Mutating an antibody Fv against a gastropod PDZ domain

The starting design was an antibody Fv whose heavy chain (HC) and light chain (LC) sat together against a PDZ domain-containing protein from Gastropoda. All structures and binding effects described here came from computation, with nothing measured.

Target sequence: MADDIVSVTMRRKNTATPWGFNMQGGIDLGCCVYIQKVNPRGIAYKSGVRPGDAILQIGNTPAQYLSHQSAKMEIIRSGNDLDLIVQR

Starting design: VH: QVQLVQSGAEVKKPGSSVKVSCKSSGGSVRRYAISWVRQAPGQGLDWMGGILAAIDNTAYAQKFQGRVTISADIFSNTAYMELNSLTSEDTAVYFCARGFNIYYFADMGVWGQGTTVTVSS VL: QSALTQPPAVSGTPGQRVTISCSGSDSNKIIVIVNWYQQFPGTAPKLLIYSNNKRPSVVPDRFSGSKSGTSASLAISGLQSEDEAEYYCAANYLNDPPAVFGGGTQLTVL

Predicted starting complex, target first:
């Protein structure tokens, strides 16, 4: 039985193609980074990302102590291969 | 209703190691940050390290880096702390503690009863 | 290796309001999550305040916490004799997973 912790693997052909989600939060804002909105036709939705997902890991980097900006930079650093671990 | 039950007291010789267990009864060790904290006689609280098992992530205080290993077994719902190269200065009560959520090691809401480790020649 | 600085002792009389401070020693590091713990001799610590200013339901509302920049404070209003204990702050710094404890503060109720 899957628990509320979910691994998501996303791939794209080039960085100009958006993943199709935005995120909010960060420890500097007093909360975890989390998924706010997901484009239902985009890569993230098709890969299993859902609104409200709390981000525990971006690539190989734990996300719980990241500021909002640092989390954004980790997303950017992942290039065309973005792996997330989230708590639903 | 969540309890953390630790293994019993230990008496150890200098140079040896100790491994303390911390079993959770009511809540998965996978879903919460687990910290290990010690307190030497008459001294304050000293955060040793912690584990976030859901992402297989550990963190250690610099003072203990290289001597401590913290792990968790999801199947038995038990966390472990192993401290190597013991000296008499490691004589202390060792606590495990669990946070309210998966995120922060400083959030220690549920505490085990403590395990006394005595290091003497 | 940064330590959190607490006064080693504070005292008050029943009914008084007392505060216990907790300061980061490095002005270049930001304290982001501060918790407070109460400990009686021979027992495990007990959580009083989490996430800077939040209180578990079992903790009386005369205990309150605050945080500003590199420092935090625990306030105890309506001081009672049973509040005599050791109090510790614990914190995380921004981008720094290890937690740290303050040195502890012995509260004496006169």

Residues are numbered sequentially along each chain, without an antibody numbering scheme. In CDR-H1, HC Arg30 and Arg31 formed salt bridges with target Asp3 and Asp4. In CDR-H2, HC Ile55 rested on target Leu56, Gln57, Pro62 and Ile85. CDR-H3 and CDR-L3 gathered around target Tyr65, while CDR-L1 lay against target Ile27. Each step was made on the baseline, the best design up to that point.

Step 1 mutated HC alanine 33 to glutamate and LC isoleucine 33 to serine, and the binder was predicted to bind more readily. HC Ala33 had made no lasting contact, whereas the glutamate's carboxylate hydrogen-bonded to target Tyr65. LC Ser33 still touched target Ile27. The pose also shifted, bringing HC Arg31 and Ile102 to target Gln87 and rearranging the CDR-H3 aromatics. Neither mutation could be credited alone, and both entered the baseline.

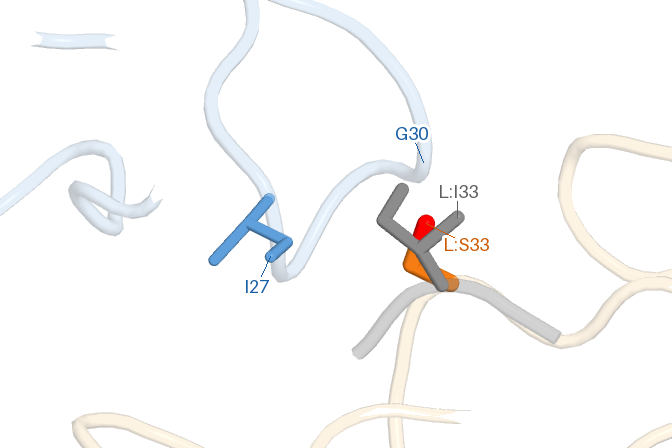
LC isoleucine 33 to serine near target Ile27 and Gly30, with the old binder laid onto the new pose, the old side chain gray, the new one orange and target residues blue. Dashes in these pictures mark polar contacts in a single prediction; a bond that most other predictions lack is treated as absent in the text.

Step 2 changed HC alanine 54 to valine and HC alanine 106 to phenylalanine, giving what was probably a weaker binder than the baseline. Position 54 stayed against target Ile5, while position 106 exchanged target Gln64 for Tyr65. HC Arg31 lost a hydrogen bond to target Gln87, and LC Ser51 left target Gly30. The added bulk may have nudged the loops aside.

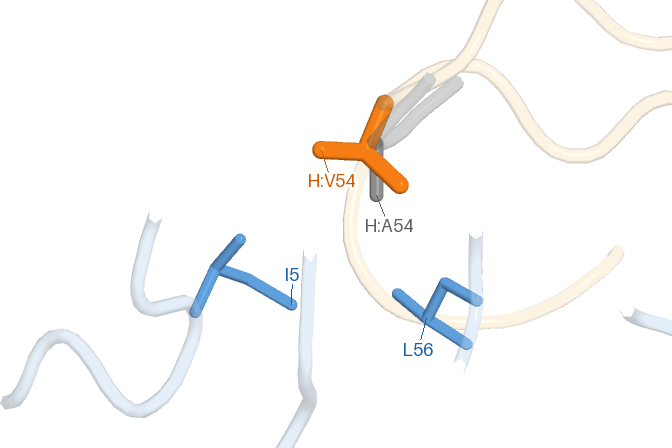
HC alanine 54 to valine, with target Ile5 and Leu56.

In step 3, with LC asparagine 95 to aspartate, the predicted association seemed to deteriorate. The aspartate kept the hydrogen bond to target Ser70 and added one to the backbone of target Ser67, although LC Ser33 slipped off target Ile27. These contacts did not clearly explain the decline; the cost of stripping water from a charged group may have contributed.

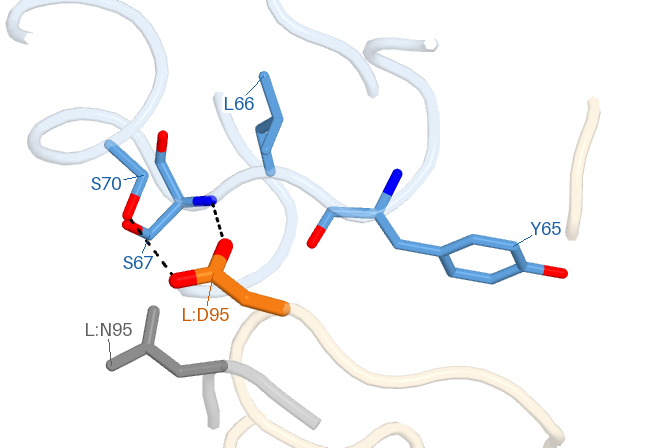
LC asparagine 95 to aspartate, with target Tyr65, Leu66, Ser67 and Ser70.

With HC leucine 55 in place of the baseline residue in step 4, a mutation of isoleucine 55 to leucine, the design was predicted to rank far below the baseline as a binder. The isoleucine had fitted against target Leu56, Gln57, Pro62 and Ile85, but the variant could not be placed reliably. Leucine branches one carbon farther from the backbone, so shape seemed to matter with these neighbouring residues.

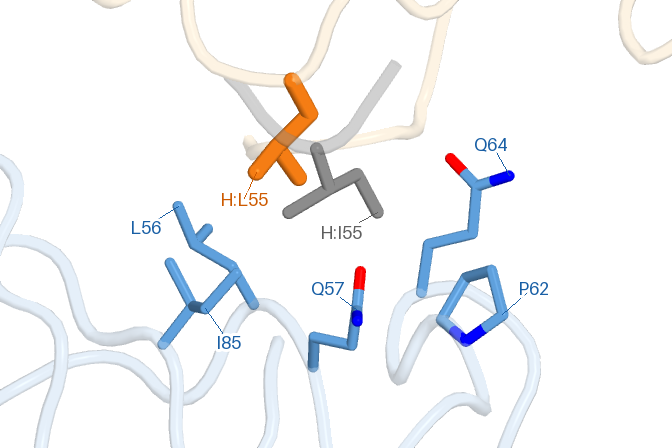
HC isoleucine 55 to leucine, with target Leu56, Gln57, Pro62, Gln64 and Ile85.

Step 5 took HC phenylalanine 105 to serine, and the binder was expected to engage the target less readily. The CDR-H3 ring had covered target Cys32, Leu56 and Gln64, whereas serine made no persistent contact. A small polar side chain presumably left this partly hydrophobic patch uncovered.

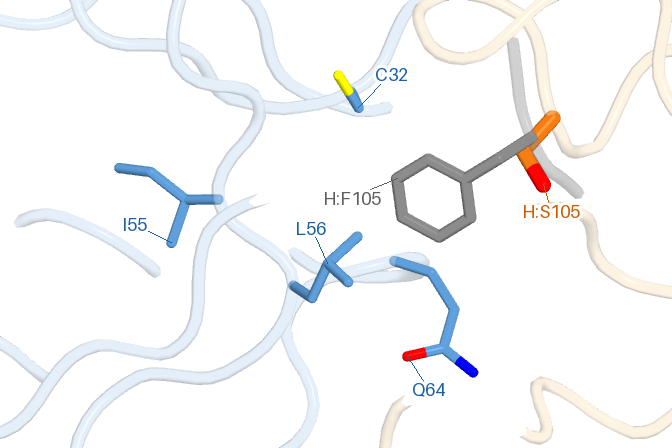
HC phenylalanine 105 to serine, with target Cys32, Ile55, Leu56 and Gln64.

Step 6 paired HC isoleucine 55 to glycine with LC valine 32 to isoleucine, and the variant was probably a much weaker binder. No dependable pose emerged. Glycine removed the side chain that had met target Leu56 and Pro62, a plausible cause, but the larger residue might also have crowded the LC contact with target Ile27 and Asp28.

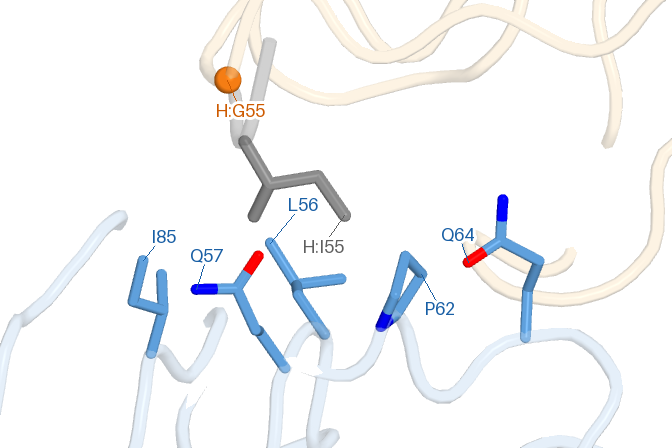
HC isoleucine 55 to glycine, laid onto the earlier pose, with target Leu56, Gln57, Pro62, Gln64 and Ile85.

With HC isoleucine 102 to valine in step 7, the modelled association appeared to worsen. Both side chains touched target Gln87, and the only contact lost lay elsewhere, between LC Ser33 and target Ile27. Valine is one carbon smaller and may have fitted less snugly, though the contacts left the reason open.

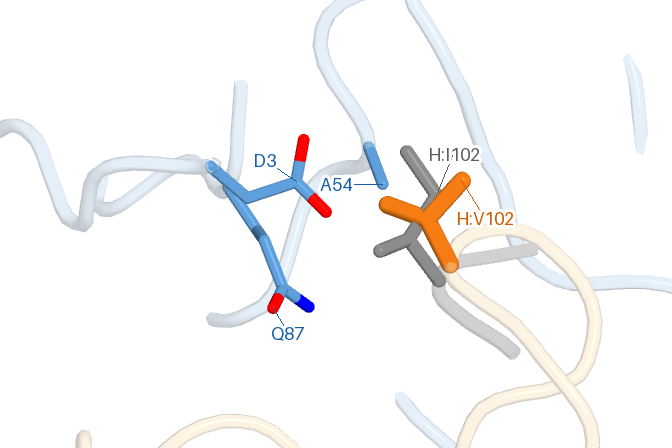
HC isoleucine 102 to valine, with target Asp3, Ala54 and Gln87.

Step 8 combined HC arginine 30 to leucine, HC isoleucine 55 to threonine and LC valine 32 to tyrosine, and predicted binding fell well below the baseline. The binder's position became uncertain. Leucine could not keep the salt bridge to target Asp3, threonine offered target Leu56 and Ile85 less hydrophobic surface, and tyrosine added bulk beside target Ile27. Any of these could have been responsible.

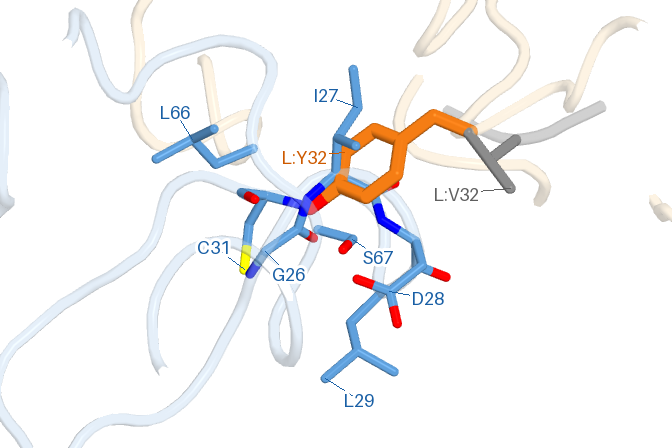
LC valine 32 to tyrosine, laid onto the earlier pose, with target Gly26 to Leu29, Cys31, Leu66 and Ser67.

Step 9 mutated HC arginine 31 to threonine, HC tyrosine 103 to methionine and HC alanine 106 to valine, and the binder was predicted to bind far less readily. No trustworthy pose remained. HC Arg31 had hydrogen-bonded to target Gln87, and HC Ala106 had touched target Gln64. HC Tyr103 had lain against target Cys32, Tyr34, Gly52 and Ala54, hydrogen-bonding to the backbones of Cys32 and Gly52. Methionine lacks its ring and hydroxyl, making that mutation one suspect.

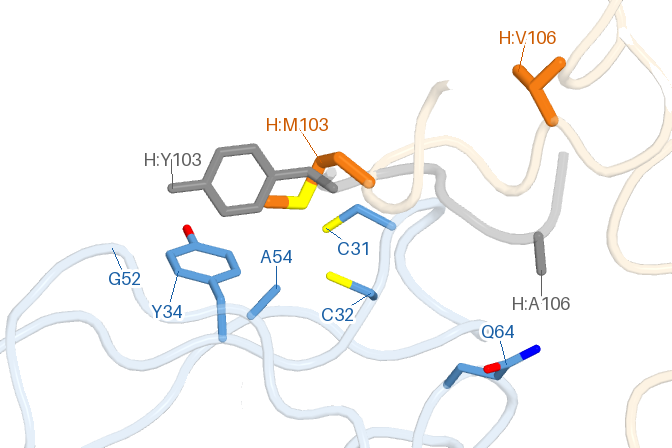
HC tyrosine 103 to methionine and alanine 106 to valine, with target Cys31, Cys32, Tyr34, Gly52, Ala54 and Gln64.

Step 10 made HC isoleucine 55 to leucine together with HC phenylalanine 105 to tyrosine, probably yielding a far weaker binder. The complex could not be modelled with confidence. Since the leucine alone had done the same, little could be learned about adding a hydroxyl near target Cys32 and Gln64.

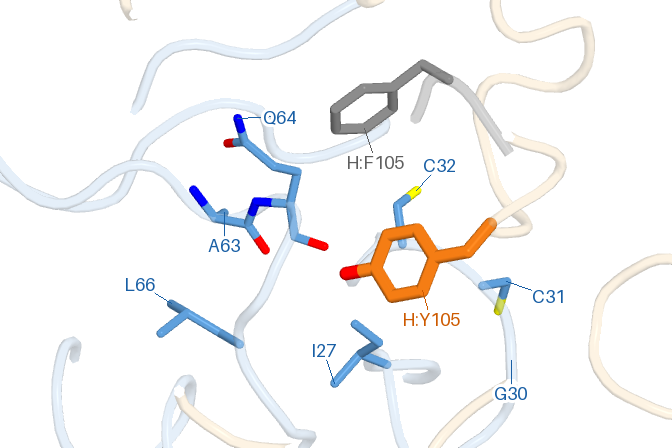
HC phenylalanine 105 to tyrosine, laid onto the earlier pose, with target Ile27, Gly30, Cys31, Cys32, Ala63, Gln64 and Leu66.

In step 11, with HC arginine 30 to lysine, HC arginine 31 to lysine and HC alanine 54 to valine, the computed association deteriorated sharply. The pose was unresolved. Lysine keeps the charge but lacks arginine's flat, multiply hydrogen-bonding guanidinium group, which may have mattered near target Asp3 and Gln87. The valine's share, beside target Ile5, could not be separated.

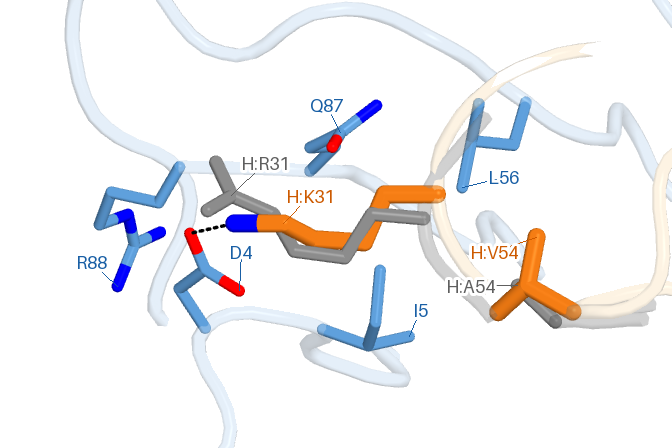
HC arginine 31 to lysine and alanine 54 to valine, with target Asp4, Ile5, Leu56, Gln87 and Arg88.

With HC glutamate 33 to leucine in step 12, the design likely ranked far below the baseline in predicted binding. It had no reliable placement. Leucine cannot hydrogen-bond to target Tyr65, so this single mutation suggested that the glutamate's polar contact helped anchor the pose.

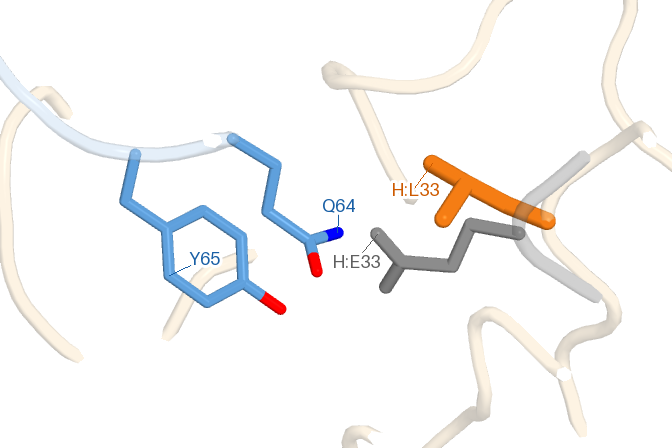
HC glutamate 33 to leucine, with target Gln64 and Tyr65.

Step 13 changed HC tyrosine 104 to glutamate, and the binder was expected to bind less readily. The ring had rested on target Gly30 and Cys31, which the glutamate only grazed. Neighbouring HC Tyr103 also lost contact with target Tyr34 and Gly52. A broad ring apparently suited this uncharged stretch better and helped seat the loop.

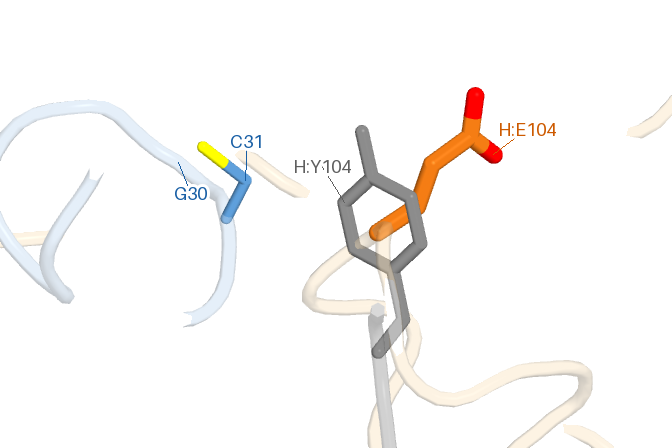
HC tyrosine 104 to glutamate, with target Gly30 and Cys31.

Step 14 joined HC arginine 31 to proline with HC tyrosine 103 to aspartate, and the variant was predicted to be much the weaker binder. No convincing pose was found. Proline constrains the backbone and has no polar side chain for target Gln87, while aspartate would bring charge to a largely nonpolar surface around target Cys32 and Ala54. As in step 9, the two positions could not be judged separately.

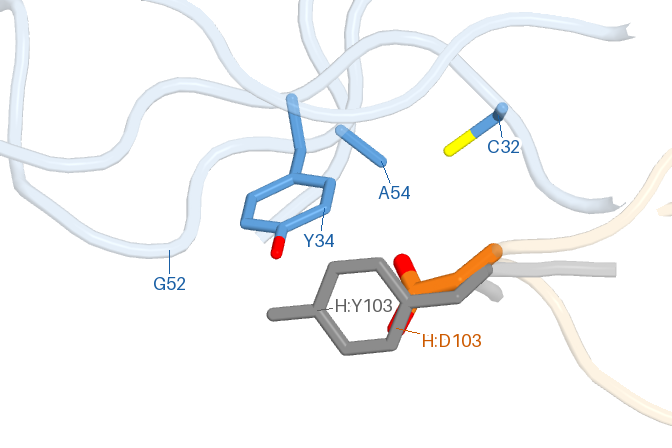
HC tyrosine 103 to aspartate, laid onto the earlier pose, with target Cys32, Tyr34, Gly52 and Ala54.

In step 15, with HC alanine 54 to valine, HC isoleucine 55 to leucine and LC asparagine 92 to histidine, the predicted association seemed to improve. HC Val54 stayed on target Ile5, and HC Leu55 kept target Gln57 and Pro62 but gave up Leu56 and Ile85. LC His92 retained target Ile27 and also reached Tyr65. Elsewhere, HC Arg31 traded a hydrogen bond to target Gln87 for contact with Ile5, and LC Ser33 loosened from target Ile27. Since the leucine had fared badly alone, its partners evidently compensated, perhaps through valine's extra bulk or histidine's ring. All three mutations entered the baseline.

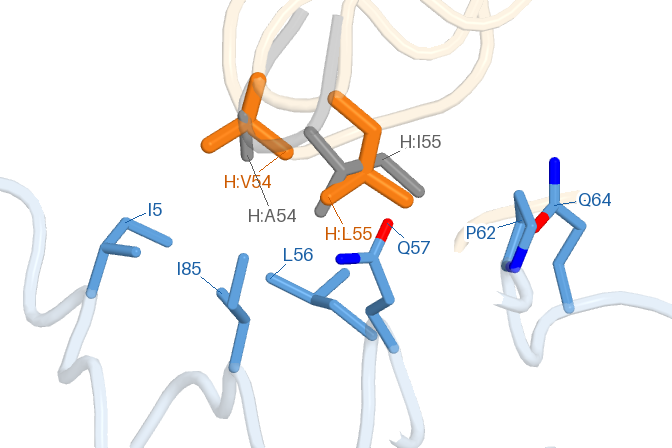
HC isoleucine 55 to leucine and alanine 54 to valine, with target Ile5, Leu56, Gln57, Pro62, Gln64 and Ile85.

With LC serine 33 to asparagine in step 16, the design was predicted to rank above the baseline as a binder. The serine had only brushed target Ile27 and Gly30, whereas the longer asparagine settled against both. The gain probably came from closer fit, and the mutation was kept.

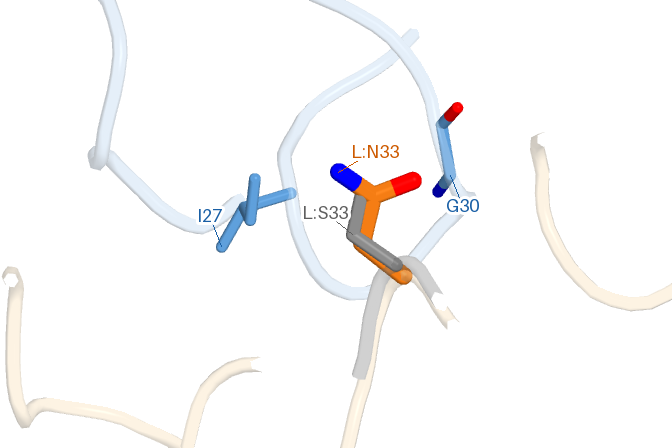
LC serine 33 to asparagine, with target Ile27 and Gly30.

This was the best design overall, with a confidently modelled interface and far better predicted binding than the start. It carried HC Glu33, Val54 and Leu55, and LC Asn33 and His92.

Final design: VH: QVQLVQSGAEVKKPGSSVKVSCKSSGGSVRRYEISWVRQAPGQGLDWMGGILAVLDNTAYAQKFQGRVTISADIFSNTAYMELNSLTSEDTAVYFCARGFNIYYFADMGVWGQGTTVTVSS VL: QSALTQPPAVSGTPGQRVTISCSGSDSNKIIVNVNWYQQFPGTAPKLLIYSNNKRPSVVPDRFSGSKSGTSASLAISGLQSEDEAEYYCAAHYLNDPPAVFGGGTQLTVL

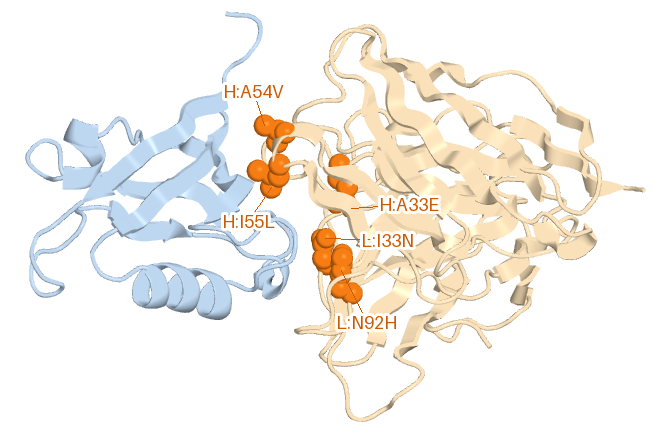
The final complex, with the target pale blue, the binder pale orange and side chains that differ from the start as orange spheres.

For this target, the predictions favored a hydrogen-bonding glutamate at HC 33 facing target Tyr65, and large nonpolar surfaces in CDR-H3: HC Phe105 over target Cys32, Leu56 and Gln64, HC Tyr104 by target Cys31, and HC Ile102 by target Gln87. They also supported keeping HC Tyr103, Arg30 and Arg31, although these were only replaced in combinations. HC 55 suited a branched hydrophobic residue near target Pro62, with leucine favored only alongside HC Val54 and LC His92. At LC 33, asparagine's reach toward target Ile27 and Gly30 was preferred to serine's. The changes to avoid were shrinking or charging the CDR-H3 contacts, putting leucine at HC 33 or aspartate at LC 95, and altering HC 55 without regard to its partners.